Researcher: A glutamate stands out on the helical site we are examining in the DUF721 domain-containing protein from Thermoflexibacter ruber. The binder is a nanobody, numbered sequentially along its chain.

Target: MRQSEVSSLGEAIDAYLKAYRLKDRYQEAGIVVSWTELMGAPIARYTQRIFIKNKTLFVEISSAPLKNELLMSKNQIIKILNQNAGGNLVEEVIFL

Starting nanobody: QVQLQESGGGLVQAGGSLRLSCAASGRTFSSYSMGWFRQAPGKEREFVTAISSSGGITNYADSVKGRFTISRDNAKNTAYLQMNSLKPEDTAVYYCAGAYGVLSILTGQYLYWGQGTQVTVSS

This is the structural model for those sequences.
Amino acid sequence: MRQSEVSSLGEAIDAYLKAYRLKDRYQEAGIVVSWTELMGAPIARYTQRIFIKNKTLFVEISSAPLKNELLMSKNQIIKILNQNAGGNLVEEVIFL
Amino acid sequence: QVQLQESGGGLVQAGGSLRLSCAASGRTFSSYSMGWFRQAPGKEREFVTAISSSGGITNYADSVKGRFTISRDNAKNTAYLQMNSLKPEDTAVYYCAGAYGVLSILTGQYLYWGQGTQVTVSS
């Protein structure tokens, strides 16, 4: 394989990986925006970390009383997030 | 810290339409999620619909899906409820409510309430 063909293939692979990583970050940003809209800014600021893995939403809340309150609304949170995503985005929520 | 006033209620025949408005005064309307509730005579107040502060999240009670549409105009500090295909069972006093997040509207907690407007649907 010529040097220019190897370089061109490497550039194509890099572009593909960057596009894939941008898609992932876009999906995570969408979750953060939805969470903030659902909770409101005053409550959302207690969220230290939020991400989805295998249709499980992981949410780290810095306030134990707030965490307990949100656990009681878990099913409504799932329902609203899925309805606005237009699909079955979240099946479970775990508060860390 | 938001004051809300509903308008647009009235008498309408079944199958008809009405549009309710909820005008907000006070600071930072664009920071509030908005919702509509209703209370028929002898019944508990019930959730109808909610919209997030940016309009990116909406939620509807099953009984009104496909017939009612919530919207908002943050430039005019106003939320709207378009009610189509009205039925006699939609007869109620309609209240707008505000909160910092959509979840507060859905749980009925920490709400700023309007005064209410009567909607009567005749058969």

How do they meet?

Modeller: Every structure and binding effect here is computed, and none is measured. That glutamate, the target's Glu37, takes hydrogen bonds from Ser52, Ser53 and Ser54 in the binder's CDR2 loop. Nearby, binder Ile57 and Asn59 reach the target's Asn84 and Gln83, respectively. CDR3 lays Val102, Leu103 and Leu106 over a hydrophobic patch formed by the target's Leu38, Met39, Ile77 and Ile80.

Researcher: What does p.Leu103Val do in CDR3?

Modeller: It is predicted to destabilize the complex. Leucine hydrogen-bonds through its backbone to target Leu38 and nestles among Leu38, Met39, Ser73 and Ile77. The valine design has no reliable placement; its shorter side chain may not reach far enough.

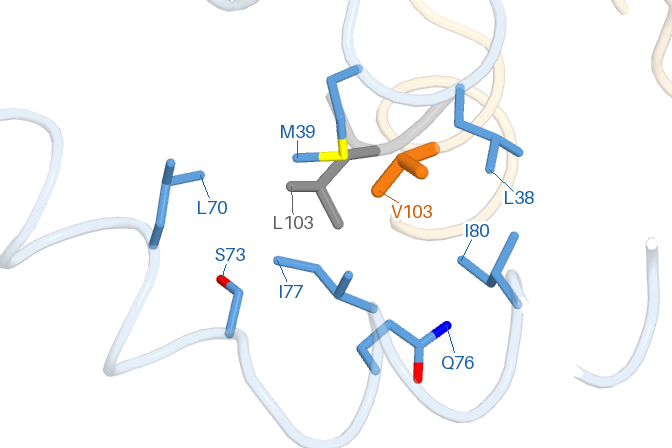
The p.Leu103Val swap near target Leu38, Met39 and Ile77, with the old side chain gray, the new one orange and target residues blue. The close-ups each come from a single predicted structure, whose polar contacts are dashed; only those that persist from model to model count as bonds in the text.

Researcher: And next door, p.Val102Arg?

Modeller: A predicted loss. Valine rests against target Leu38, with backbone hydrogen bonds to it and Glu37. Arginine leaves the binding mode uncertain, perhaps because its charge sits badly beside that leucine.

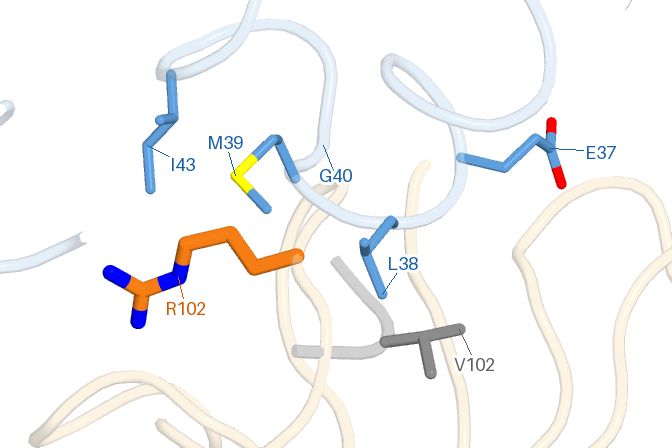
The p.Val102Arg swap, overlaid on the earlier pose, near target Glu37 and Leu38.

Researcher: How about p.Tyr110Trp, later in CDR3?

Modeller: The prediction is a loss. Tyrosine only grazes target Glu69, yet with tryptophan no dependable arrangement emerges. So faint a contact does not explain the result.

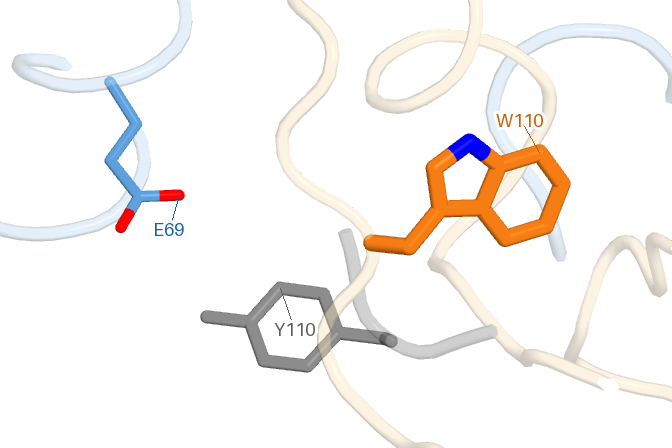
The p.Tyr110Trp swap beside target Glu69.

Researcher: What happens with p.Leu103Asp?

Modeller: This design is predicted to destabilize the complex, and its position on the target is unclear. Aspartate is short and charged, where leucine covers target Leu38, Met39 and Ile77. Together with valine, it suggests this spot needs nonpolar reach.

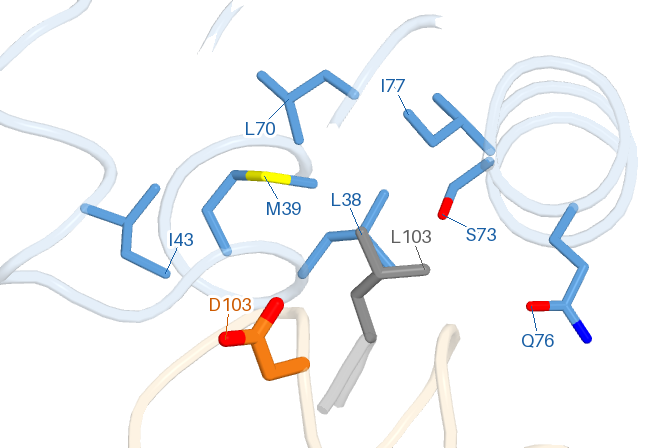
The p.Leu103Asp swap, overlaid on the earlier pose, near target Leu38, Met39 and Ile77.

Researcher: In CDR2, what of p.Ser52Asn?

Modeller: It brings a predicted loss. Serine sits snugly against target Glu37 and hydrogen-bonds to it. Asparagine can also donate hydrogen bonds, but the model cannot place this design firmly, so the larger amide may not fit.

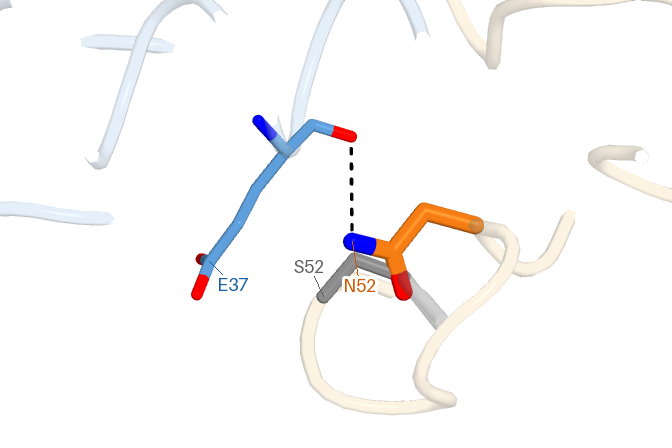
The p.Ser52Asn swap beside target Glu37.

Researcher: Take p.Val102Phe with p.Gln109Gly, both in CDR3.

Modeller: Predicted binding is about unchanged. Phenylalanine keeps valine's contacts and adds target Ile80, while glycine gives up glutamine's faint touch on target Glu69. Elsewhere, binder Ile57 loses contact with Glu37, and binder Asn59 with Ile80. These effects may cancel, and the starting sequence remains the working design.

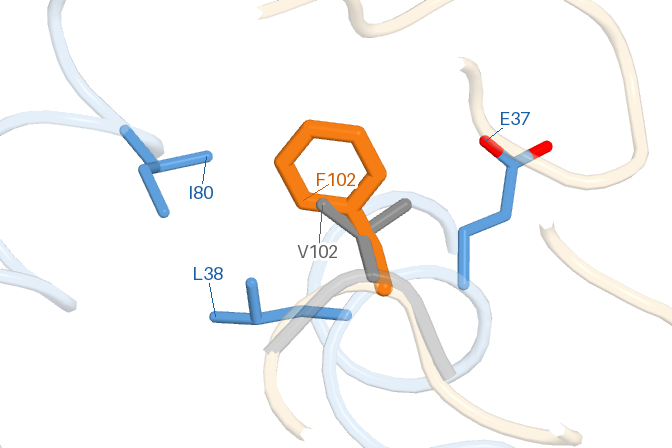
The p.Val102Phe swap near target Glu37, Leu38 and Ile80.

Researcher: And p.Ser54Asn, in CDR2?

Modeller: It is expected to destabilize the complex. Serine hydrogen-bonds to target Glu37 through both backbone and hydroxyl, whereas asparagine yields no trustworthy binding geometry. The compact hydroxyl probably suits the carboxylate's position.

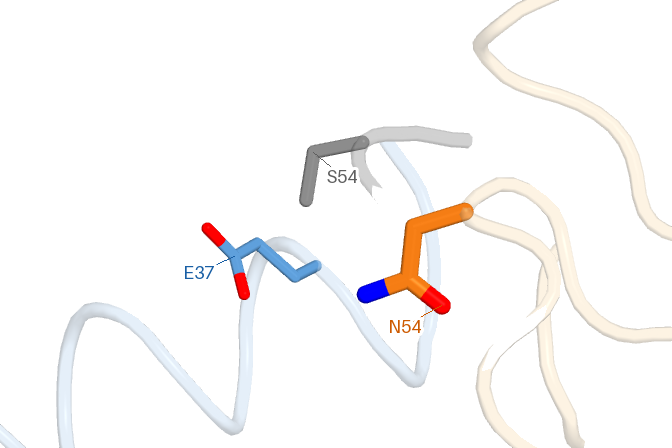
The p.Ser54Asn swap beside target Glu37.

Researcher: What about p.Asn59Tyr, at the end of CDR2?

Modeller: A predicted gain, and this becomes the working design. Asparagine touches target Ile80 and hydrogen-bonds to Gln83; tyrosine trades that bond for a broad ring lying across Lys79, Ile80 and Gln83. The binder's Tyr60 backbone now bonds to Gln83, its Val102 reaches Ile80, and its Leu106 reaches Gln76. This wider coverage seems to outweigh the hydrogen bonds to Glu37 lost from binder Ser53 and the Ser54 backbone.

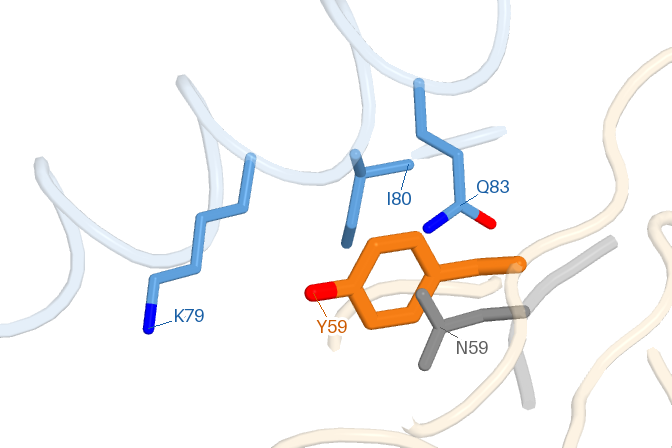
The p.Asn59Tyr swap near target Lys79, Ile80 and Gln83.

Researcher: How does p.Tyr100His fare in CDR3?

Modeller: It is predicted to be neutral, so tyrosine stays. Tyrosine leans on target Pro42, while histidine merely brushes Met39 and Gly40. The proline contact apparently contributes little.

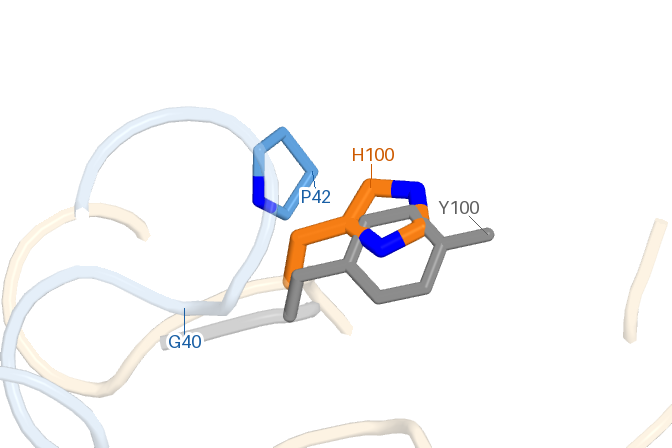
The p.Tyr100His swap near target Gly40 and Pro42.

Researcher: And p.Leu106Arg, in the same loop?

Modeller: The predicted loss is large. Leucine lies against target Gln76 and Ile80, and with arginine the model finds no convincing fit. A long, charged side chain probably suits the surface around Ile80 poorly.

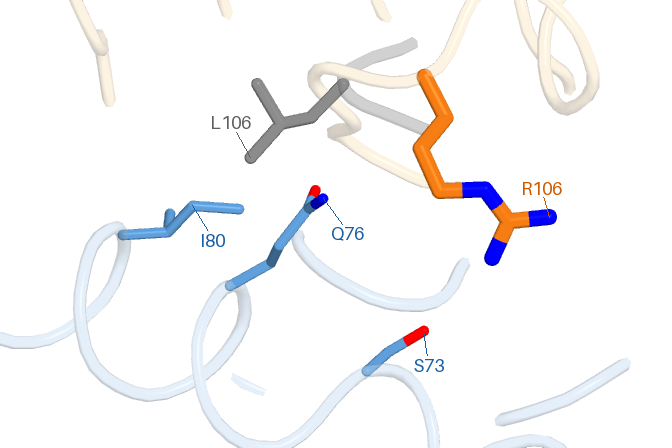
The p.Leu106Arg swap, overlaid on the earlier pose, near target Ser73, Gln76 and Ile80.

Researcher: What comes of p.Ser53Arg in CDR2 with p.Tyr110Thr in CDR3?

Modeller: The pair is predicted to stabilize the complex, and both join the working design. Ser53 has no lasting contact at this stage, whereas arginine forms a salt bridge with target Glu37, and binder Ser54 regains its backbone bond there. Neither residue at binder position 110 holds a steady contact. Since the swaps come together, neither can take the credit alone.

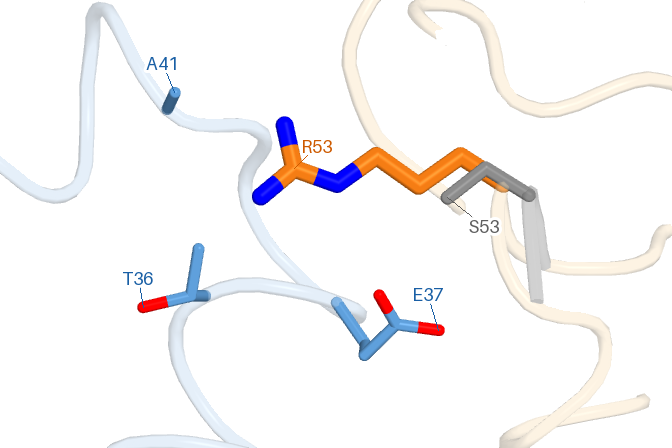
The p.Ser53Arg swap near target Thr36, Glu37 and Ala41.

Researcher: What does p.Val102Ile do?

Modeller: It gives a large predicted loss. Isoleucine keeps the backbone bond to target Leu38 but loses valine's close fit against Leu38 and Ile80. Phenylalanine is accommodated in the earlier paired design, so size alone is an unlikely cause; shape may matter more.

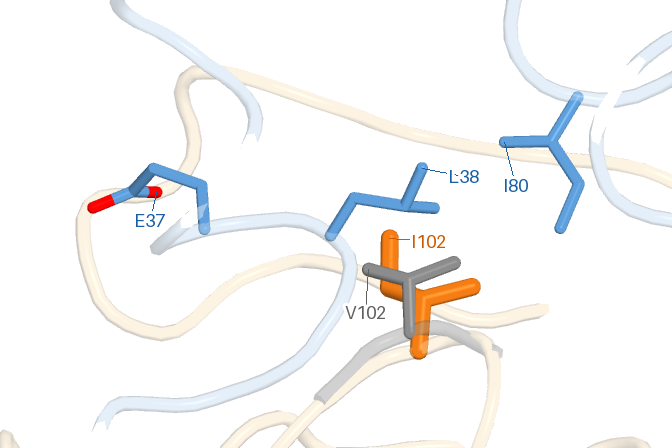
The p.Val102Ile swap near target Glu37, Leu38 and Ile80.

Researcher: Back in CDR2, p.Ser54Leu?

Modeller: The swap is predicted to destabilize the complex. Leucine keeps the backbone bond to target Glu37 and presses against it, and binder Gly56 adds a backbone bond there. But serine's side-chain hydrogen bond is gone. With the asparagine result, that points to a preference for a small hydroxyl.

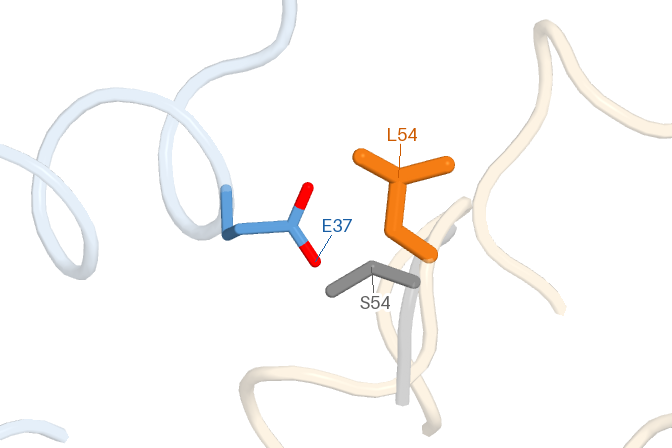
The p.Ser54Leu swap beside target Glu37.

Researcher: Consider p.Ile57Leu in CDR2 with p.Tyr100Ala in CDR3.

Modeller: There is no clear predicted change, and neither is kept. Leucine retains isoleucine's contacts with target Ser34, Glu37, Leu38 and Asn84, and adds Ile80. Alanine gives up target Pro42 and just skims Gly40, while binder Leu106 loses touch with Gln76. Both positions look tolerant, though opposing effects could be hidden.

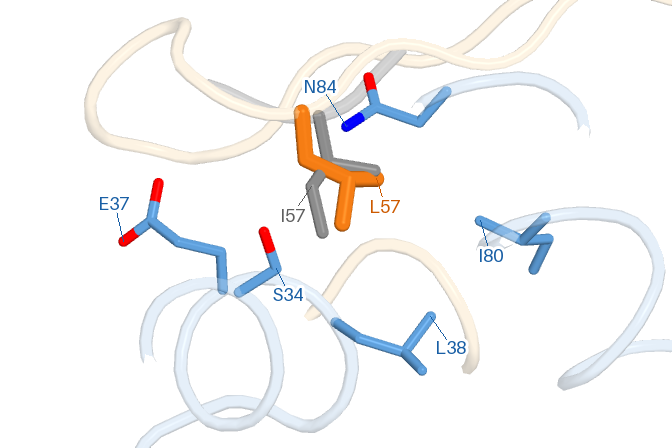
The p.Ile57Leu swap near target Ser34, Glu37, Leu38, Ile80 and Asn84.

Researcher: And p.Arg53Gly?

Modeller: Predicted binding holds about level, and arginine stays. The salt bridge to target Glu37 disappears, leaving only a glancing contact. That bridge therefore seems dispensable, and is a doubtful explanation for the earlier paired gain.

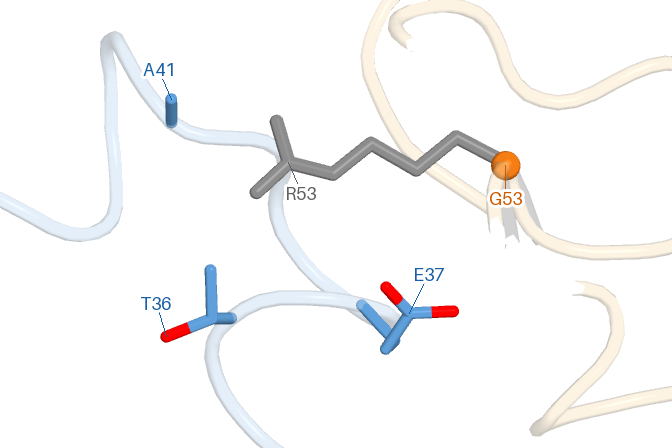
The p.Arg53Gly swap near target Thr36, Glu37 and Ala41.

Researcher: What about p.Gly56Arg, also in CDR2?

Modeller: It makes little predicted difference and is not carried forward. Glycine hardly meets target Glu37 and Asn84. Arginine lies along Val33 and Glu37 without forming a salt bridge, so there appears to be room but little benefit.

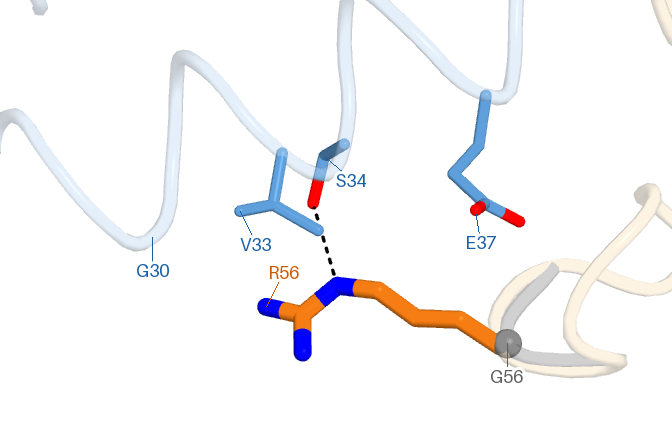
The p.Gly56Arg swap near target Val33, Ser34 and Glu37.

Researcher: What follows from the reversal p.Tyr59Asn?

Modeller: It is predicted to destabilize the complex greatly. Asparagine recovers its hydrogen bond to target Gln83 but forfeits the ring's spread over Lys79, Ile80 and Gln83. The binder also loses backbone bonds from Thr58 to Asn84 and from Tyr60 to Gln83, along with its Lys65 contact with Gln83. The ring probably helps seat this whole stretch.

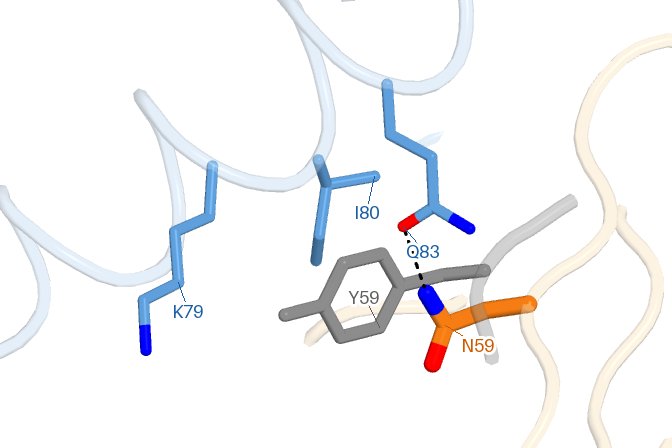
The p.Tyr59Asn swap near target Lys79, Ile80 and Gln83.

Researcher: In CDR1, how does p.Ser33Asn do?

Modeller: A large loss is predicted. Serine scarcely contacts target Glu37, yet the asparagine design has no well-defined placement. Crowding near the glutamate is possible, but the contacts do not establish a cause.

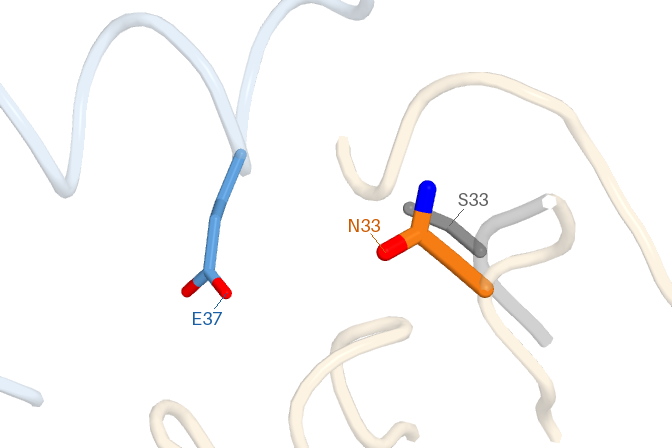
The p.Ser33Asn swap beside target Glu37.

Researcher: And p.Leu106Val, in CDR3?

Modeller: This is a predicted gain, and valine enters the working design. Like leucine, it rests on target Gln76 and Ile80, and binder Gly56 gains a backbone bond to target Asn84. A compact nonpolar group may let the nanobody settle more closely, which also fits the arginine result.

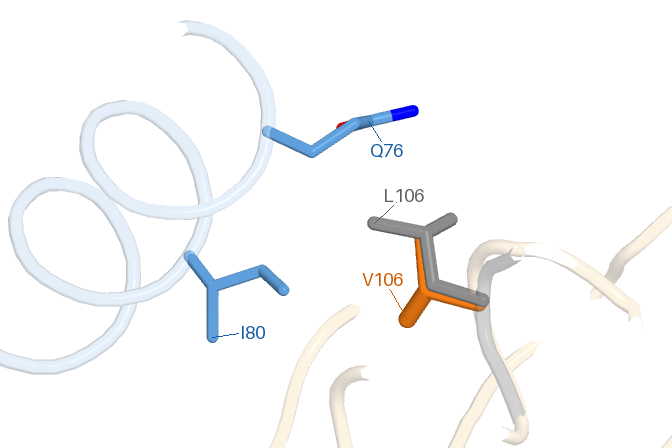
The p.Leu106Val swap near target Gln76 and Ile80.

Researcher: Which design comes out best overall?

Modeller: That one, carrying p.Ser53Arg, p.Asn59Tyr, p.Leu106Val and p.Tyr110Thr. It shows a large predicted gain over the start, and its interface is modelled with confidence.

Final nanobody: QVQLQESGGGLVQAGGSLRLSCAASGRTFSSYSMGWFRQAPGKEREFVTAISRSGGITYYADSVKGRFTISRDNAKNTAYLQMNSLKPEDTAVYYCAGAYGVLSIVTGQTLYWGQGTQVTVSS

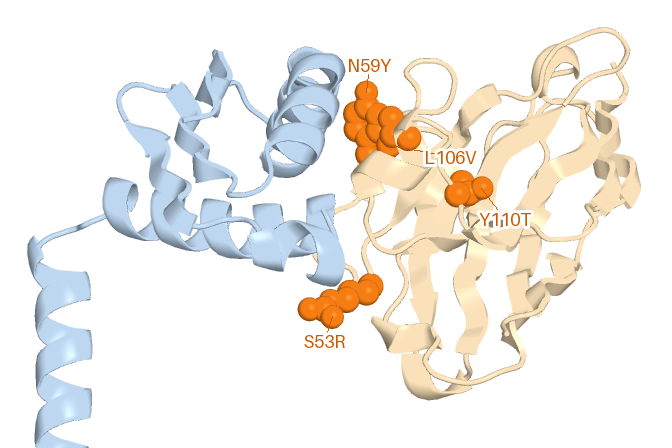
The whole final complex, with the target pale blue, the binder pale orange and side chains that differ from the start as orange spheres.

Researcher: So what does this target want from a binder?

Modeller: Around target Glu37, the predictions favor small hydroxyls at binder positions 52 and 54, with serine also kept at 33. On the hydrophobic patch they favor valine at binder 102, leucine's reach at 103 and compact valine at 106, with the backbones of 102 and 103 bonded to target Leu38. Against target Ile80 and Gln83, they favor tyrosine's ring at binder 59. Binder positions 53, 56 and 100 look more forgiving.

The predictions weigh against charge at binder 102, 103 or 106, shortening 103, isoleucine at 102, tryptophan at 110, asparagine at 59 and larger replacements for those serines. An added contact or salt bridge is not enough by itself: the favored designs combine closely fitting nonpolar side chains with small hydrogen-bond donors around the glutamate.